Researcher: The target is a bacterial LSM domain-containing protein: MPSSQEIAAMIPRLGRGARINLKLVDGGEVLGTLYGLFDDQVFFEEEEIGPIDLDRIEDLLVRVHSEQPGDPAA

The starting binder is a nanobody: QVQLQESGGGLVQPGGSLRLSCAASGSTSRIKTEGWYRQAPGKQRELVAAIASSGSTLYADSVKGRFTISRDNAKNTVYLQMNSLKPEDTAVYYCTAVLYGSSPYYWGQGTQVTVSS

This is the structural model for those sequences.
Amino acid sequence: MPSSQEIAAMIPRLGRGARINLKLVDGGEVLGTLYGLFDDQVFFEEEEIGPIDLDRIEDLLVRVHSEQPGDPAA
Amino acid sequence: QVQLQESGGGLVQPGGSLRLSCAASGSTSRIKTEGWYRQAPGKQRELVAAIASSGSTLYADSVKGRFTISRDNAKNTVYLQMNSLKPEDTAVYYCTAVLYGSSPYYWGQGTQVTVSS
């Protein structure tokens, strides 16, 4: 699990427009299009997604543009 | 709980200026970030500017150098000074606030800005 510091360092490298999934410390998930990090909050392009405090984020996953990770497993 | 009330919208000619105000009331000490969004007809609502309680500011690229966000803490009021207005700035402008602890956005009712000759 990345630390909050490691997550904060990822945001500038991913850049605006990246599709990300945030796993929250309370077990919730937020999927959205990254706008950026401002004053320790992650902002999304989608207005209906409120900004998420950095210390509420347990993990950040990048959604790649591939359509195939869901190959049917045996 | 926070209530936001915008004012200052109107009709202005291209190249003109307007100043929007957003008065906050309620639990204003819990506000972490305040800002302005705008929505033009047929378009998605977009971030225009934000100001954090720390004093840090953020601007959309389309308004950098023309718009200035500021805060008067004594009045619990955030301002958006809009200079060099263009027709593409025509939109409903919404004041917003976010509290500490990953709150949802709080929204004002919106104020219309129309830039037209």
């Amino acid at each position: 699990m990345p630390s909050s510091q490691e997550i904060a360092a990822m945001i500038p490298r991913l850049g605006r427009g990246a599709r990300i999934n945030l796993k929250l410390v309370d077990g919730g998930e937020v999927l959205g299009t990254l706008y950026g990090l401002f004053d320790d909050q992650v902002f999304f392009e989608e207005e209906e997604i409120g900004p998420i405090d950095l210390d509420r984020i347990e993990d950040l996953l990048v959604r790649v543009h591939s359509e195939q990770p869901g190959d049917p497993a045996a | 709980q926070v209530q936001l009330q915008e004012s200052g919208g109107g009709l202005v000619q291209p190249g003109g200026s307007l100043r929007l105000s957003c008065a906050a009331s309620g639990s204003t000490s819990r506000i972490k970030t305040e800002g302005w969004y705008r929505q033009a007809p047929g378009k998605q609502r977009e971030l225009v500017a934000a100001i954090a309680s720390s004093g840090s500011t953020l601007y959309a690229d389309s308004v950098k150098g023309r718009f200035t966000i500021s805060r008067d803490n004594a009045k619990n009021t955030v301002y958006l000074q809009m200079n060099s207005l263009k027709p593409e700035d025509t939109a409903v402008y919404y004041c917003t606030a976010v509290l500490y602890g990953s709150s949802p956005y709080y929204w004002g009712q919106g104020t219309q800005v129309t830039v037209s000759s």

Where do they meet?

Modeller: On the target, Tyr35, Phe38 and Phe43 form an aromatic patch on the strands. Nearby are Gln41, the loop residues Asp39, Glu47, Gly50, Pro51 and Asp53, and the helical Arg56. Numbering is sequential along each chain, without an antibody scheme. All structures, and every verdict on binding, are computed rather than measured.

Researcher: In the first trial, V98S replaces a CDR3 valine resting against the target's Pro51. I'm tempted to drop it. Would I miss a better binder?

Modeller: No, drop it; predicted binding declines. No reliable pose emerges, but small, polar serine probably covers the proline ring poorly.

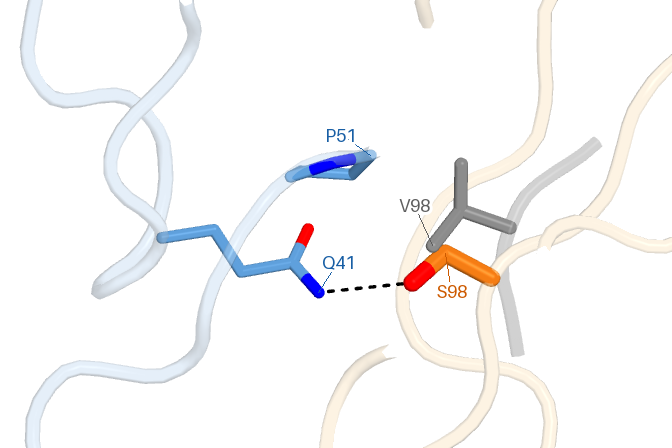
V98S near the target's Gln41 and Pro51, with the old side chain gray, the new one orange and target residues blue. Throughout, dashed lines are the polar contacts of just the one model drawn; the text goes by what most predictions agree on, which may be fewer bonds.

Researcher: In CDR2, Thr57 grazes the target's Phe38, and Leu58 lies against Tyr35 and Phe38. Should T57S/L58Y be considered a gain-of-binding variant?

Modeller: No, it is predicted to lose binding. Its placement is uncertain, and this trial cannot separate the two mutations.

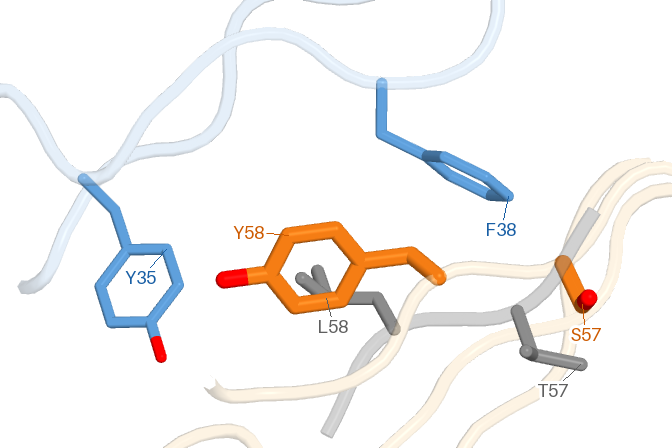
T57S/L58Y beside the target's Tyr35 and Phe38.

Researcher: Ser102 in CDR3 hydrogen-bonds with the target's Asp53. What happens to binding with S102T?

Modeller: It is expected to deteriorate. There is no dependable pose, though threonine's branch next to the backbone may hinder the loop shape behind that bonding.

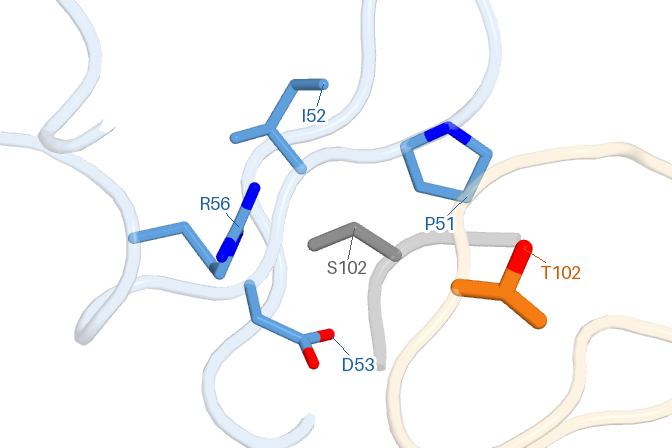
S102T laid onto the parent's pose, with the target's Pro51, Ile52, Asp53 and Arg56.

Researcher: Ser54 in CDR2 hydrogen-bonds to the target's Asp39, while Ser103 in CDR3 brushes Pro51. Is S54D/S103N bad news?

Modeller: No, the prediction is neutral, so the parent sequence stays. I might expect an aspartate near Asp39 to hurt, but the pose is too uncertain to explain the tie.

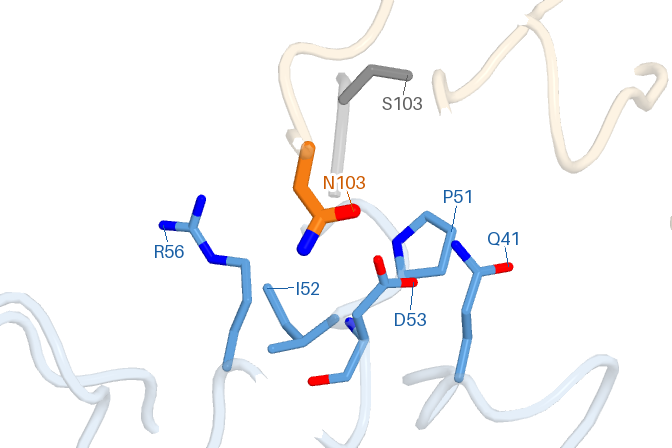
S103N near the target's Pro51, Ile52, Asp53 and Arg56.

Researcher: Lys32 in CDR1 forms a salt bridge with the target's Asp39, hydrogen-bonds to its backbone and leans on Gln41. Tyr100 in CDR3 just reaches Asp53. Would K32R/Y100K be preferred over the parent sequence?

Modeller: Yes, it is predicted to bind better and becomes the parent sequence. Arg32 keeps the lysine's contacts and adds a salt bridge to Asp53, which Lys100 only skims. The binder's Trp107 gains contact with Glu47, while its Thr33 leaves Phe38. Arginine's broad charged tip plausibly spans the aspartates, though neither mutation is isolated.

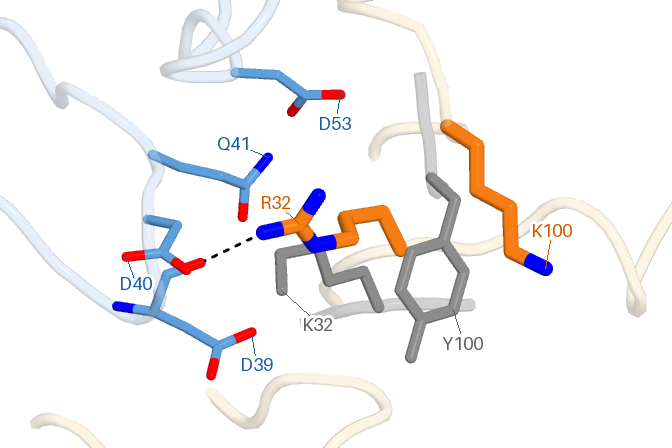
K32R/Y100K with the target's Asp39, Asp40, Gln41 and Asp53.

Researcher: The binder's Thr57 has only slight contact with Phe38, as does its Ser103 with Gly50 and Pro51. Is T57W/S103I a stronger or weaker binder?

Modeller: Much weaker, by prediction, with no trustworthy pose. Either larger hydrophobic side chain might crowd the edge of the interface.

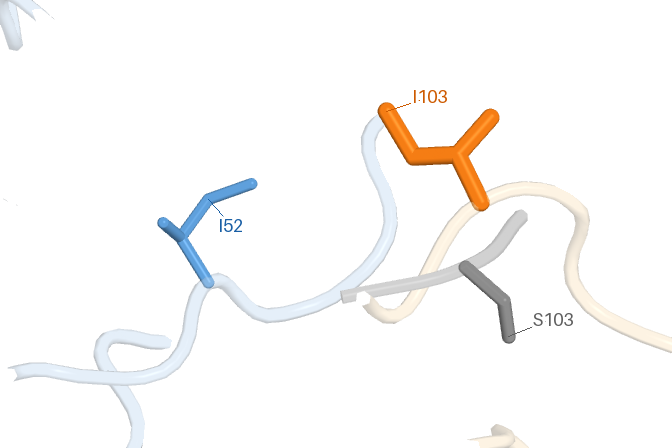
S103I laid onto the parent's pose, near the target's Ile52.

Researcher: R32I replaces the arginine linking the target's Asp39, Gln41 and Asp53. If I drop it, do I miss a better binder?

Modeller: No, drop it; predicted binding falls sharply. The pose is unresolved, but isoleucine offers neither charge nor side-chain hydrogen bonds, which this acidic spot apparently needs.

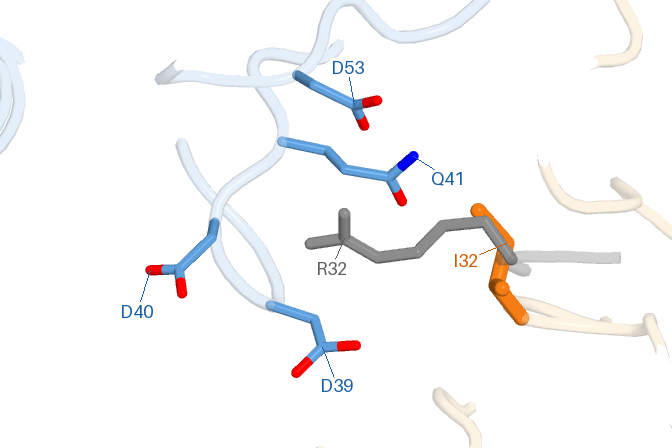
R32I facing the target's Asp39, Asp40, Gln41 and Asp53.

Researcher: The binder's Leu58 now sits against Phe38. Does L58Y alone count as a gain of binding?

Modeller: No, the predicted loss is large, and no clear pose forms. Even an aromatic patch may lack room for a rigid ring with a polar tip. That could also account for the earlier T57S/L58Y result.

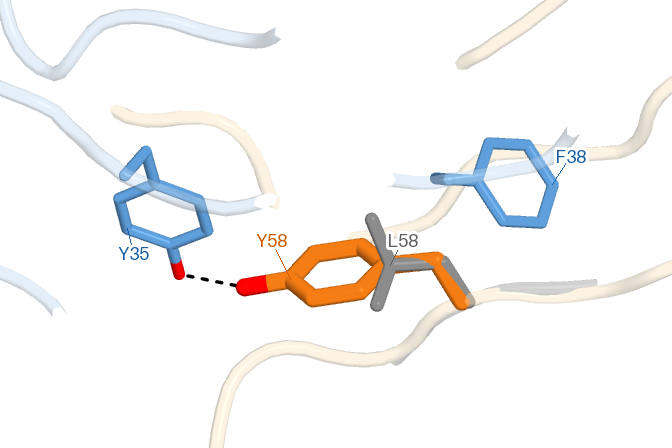
L58Y beside the target's Tyr35 and Phe38.

Researcher: Gly101 in CDR3 hydrogen-bonds through its backbone to the target's Asp53. What does G101K do to binding?

Modeller: It probably deteriorates in the model. Lys101 hardly reaches Asp53, and the binder's Ser102 also loses its bond to that residue's backbone. Glycine likely permits a loop shape worth more than an extra positive charge.

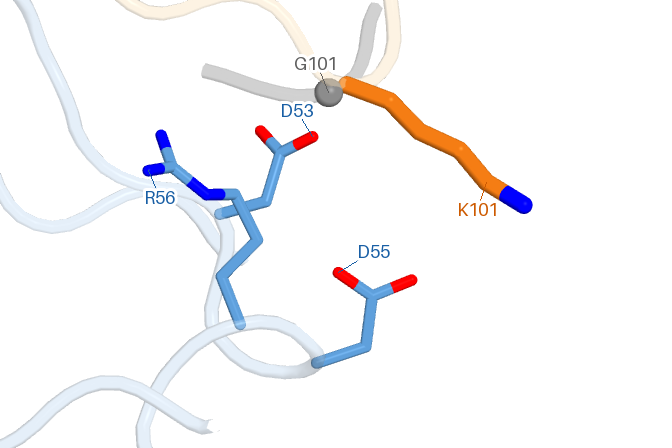
G101K near the target's Asp53, Asp55 and Arg56.

Researcher: R32S/A52H changes the arginine bridging Asp39 and Asp53, plus a CDR2 alanine tucked against Phe38 and Asp39. Is that bad news?

Modeller: Yes, predicted binding suffers badly, and the placement is unreliable. Serine cannot make the salt bridges, and histidine may overfill the alanine's space. Either could be responsible.

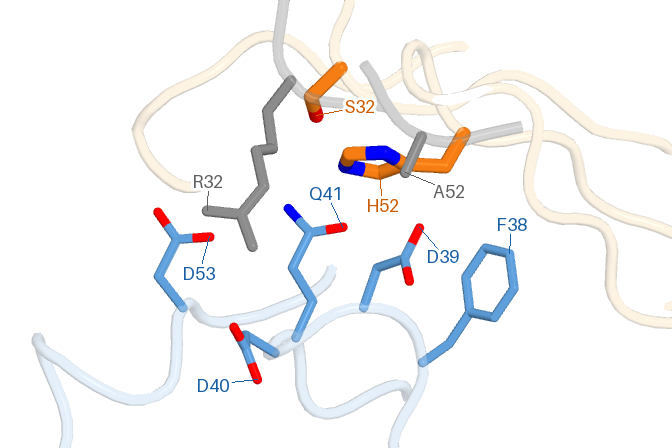
R32S/A52H with the target's Phe38, Asp39, Asp40, Gln41 and Asp53.

Researcher: L58M changes the binder's leucine on Phe38. Would it be preferred for engaging the target?

Modeller: Yes, modelled binding improves, making this the parent sequence. Met58 lies against both Tyr35 and Phe38. Its flexible, unbranched chain presumably settles between the rings in a way tyrosine cannot.

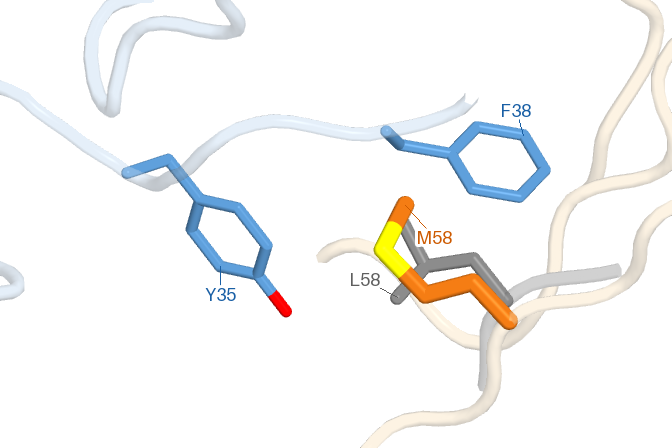
L58M beside the target's Tyr35 and Phe38.

Researcher: Ser56 in CDR2 also rests on the target's Phe38. Is S56E stronger or weaker than the parent sequence?

Modeller: The prediction is far weaker. Glu56 still touches Phe38 but brings negative charge close to Asp39, and the binder's Ser54 loses its hydrogen bond there. Repulsion is the likely cause.

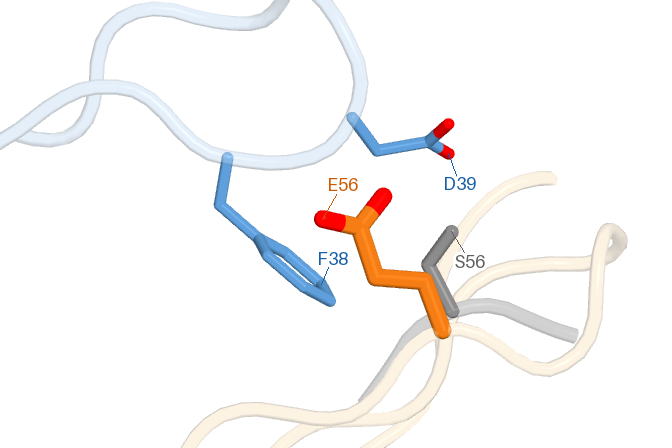
S56E near the target's Phe38 and Asp39.

Researcher: In CDR3, Pro104 has no lasting target contact, while Tyr105 covers Glu47, Gly50 and Pro51. Would dropping P104F/Y105W mean missing a better binder?

Modeller: Yes, keep it; it is expected to bind better and becomes the parent sequence. Trp105 covers Phe43, Gly50 and Pro51, while Phe104 only brushes Gly50. The binder's Leu47 also meets Phe43, and its Ser102 backbone and Ser103 bond to Arg56. The larger ring may fill space better, but removing proline could also reshape the loop.

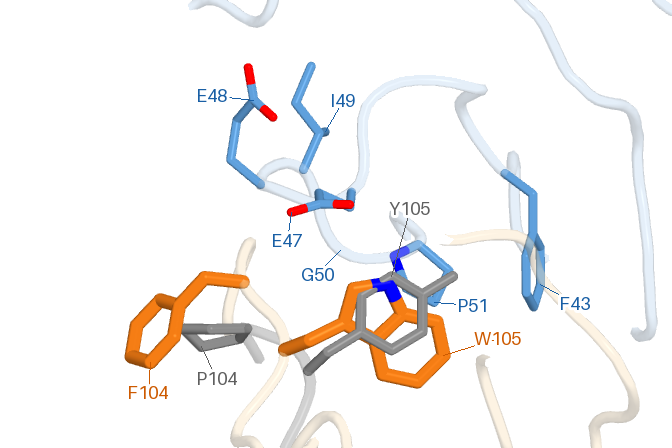
P104F/Y105W with the target's Phe43 and the stretch from Glu47 to Pro51.

Researcher: The binder's Met58 now touches Tyr35, Phe38 and Phe43. Should M58V be considered a gain-of-binding variant?

Modeller: No, it is predicted to lose a great deal. Val58 retains only Phe38. It is hydrophobic but seemingly too short to span the patch.

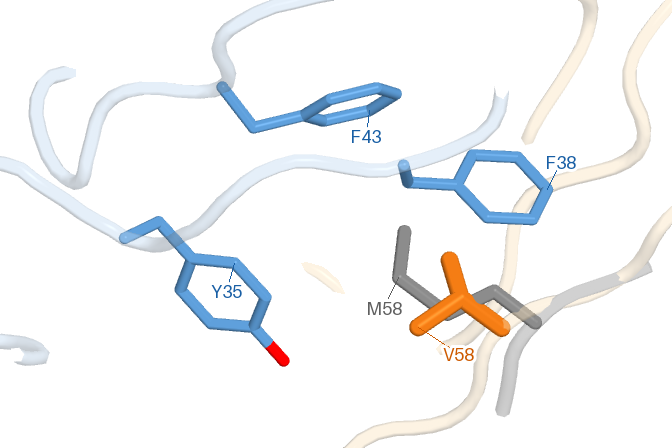
M58V facing the target's Tyr35, Phe38 and Phe43.

Researcher: The binder's Ser56 currently sits against Phe38 and Asp39, hydrogen-bonding to the latter. What happens with S56K?

Modeller: Predicted binding stays about level, so serine remains. Lys56 touches the same residues and trades the hydrogen bond for a salt bridge. The cost of desolvating and ordering a long side chain may offset that attraction.

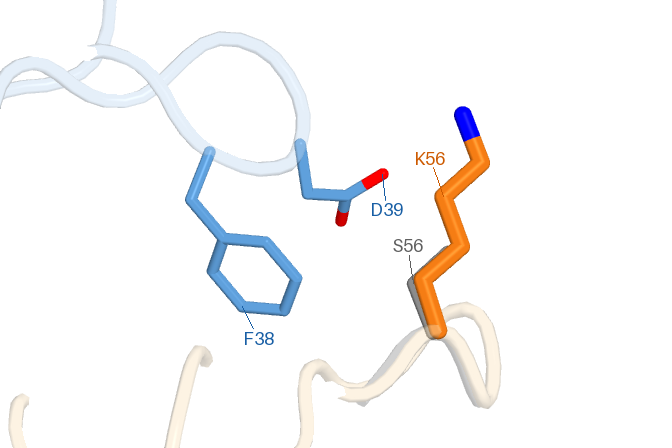
S56K near the target's Phe38 and Asp39.

Researcher: R32K/W105Y restores two starting residues, replacing the arginine on Asp39, Gln41 and Asp53 and the tryptophan on Phe43, Gly50 and Pro51. Is it bad news?

Modeller: Yes, computed binding drops steeply. Lys32 keeps only Gln41, and both Tyr105 and the binder's Leu47 lose Phe43. The binder's Ser56 and Ser102 lose their bonds to Asp39 and Arg56, although its Ser103 gains contact with Gly50 and the Pro51 backbone. This suggests that Arg32, Trp105 or both anchor the interface.

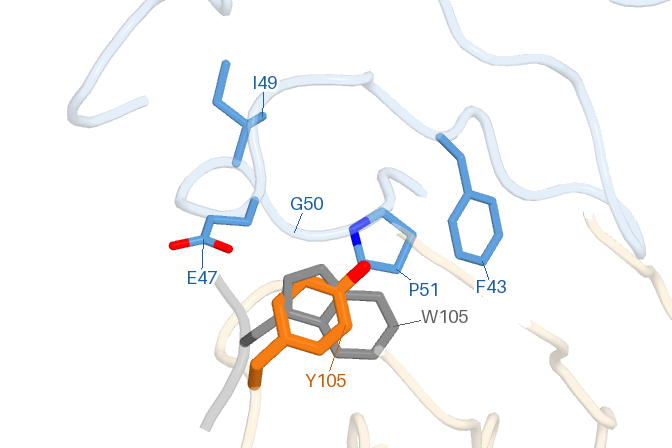
W105Y with the target's Phe43, Glu47, Ile49, Gly50 and Pro51.

Researcher: The backbone of the binder's Ser102 hydrogen-bonds to the target's Arg56. Would S102E be preferred over the parent sequence?

Modeller: Yes, it is predicted to bind better and is carried forward. Glu102 keeps the same backbone bond, so the contacts do not explain the gain. Unlike threonine, glutamate is unbranched next to the backbone and could be attracted to Arg56, though no salt bridge appears.

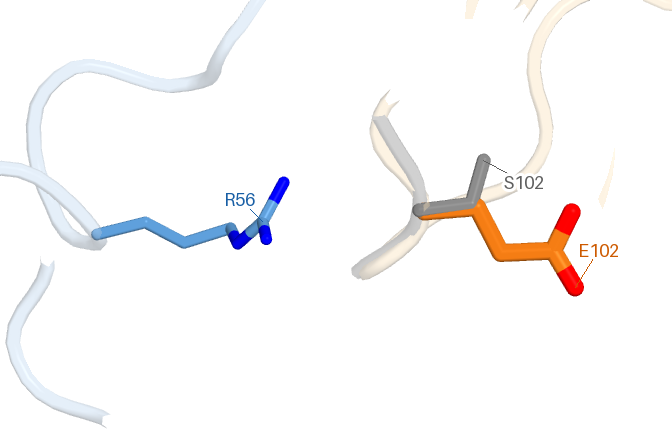
S102E beside the target's Arg56.

Researcher: Which design is best overall?

Modeller: The one carrying K32R/L58M/Y100K/S102E/P104F/Y105W: QVQLQESGGGLVQPGGSLRLSCAASGSTSRIRTEGWYRQAPGKQRELVAAIASSGSTMYADSVKGRFTISRDNAKNTVYLQMNSLKPEDTAVYYCTAVLKGESFWYWGQGTQVTVSS

It is predicted to bind far better than the starting nanobody, with a confidently modelled interface.

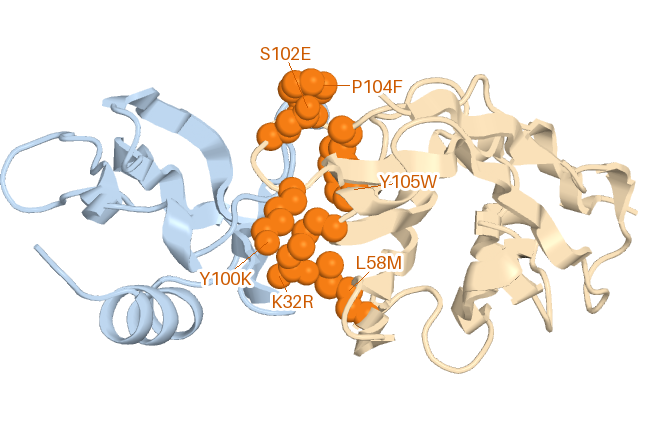
The whole final complex, with the target pale blue, the binder pale orange and side chains that differ from the start as orange spheres.

Researcher: So what does this target want from a binder?

Modeller: The predictions favor arginine at binder position 32, bridging the target's Asp39 and Asp53, and a long, flexible methionine at 58, spanning Tyr35, Phe38 and Phe43. In CDR3, they favor valine at 98 against Pro51, glycine at 101, glutamate at 102 near Arg56, and tryptophan at 105 over Phe43, Gly50 and Pro51. Trp105, Phe104 and Lys100 were never tried singly, so their individual value is uncertain.

Binder position 56 accepts serine or lysine beside the target's Asp39, but glutamate there is strongly disfavored. The predictions also argue against removing the positive charge at 32, placing tyrosine or valine at 58, serine at 98, lysine at 101 or threonine at 102, and adding hydrophobic bulk at 57 and 103 together.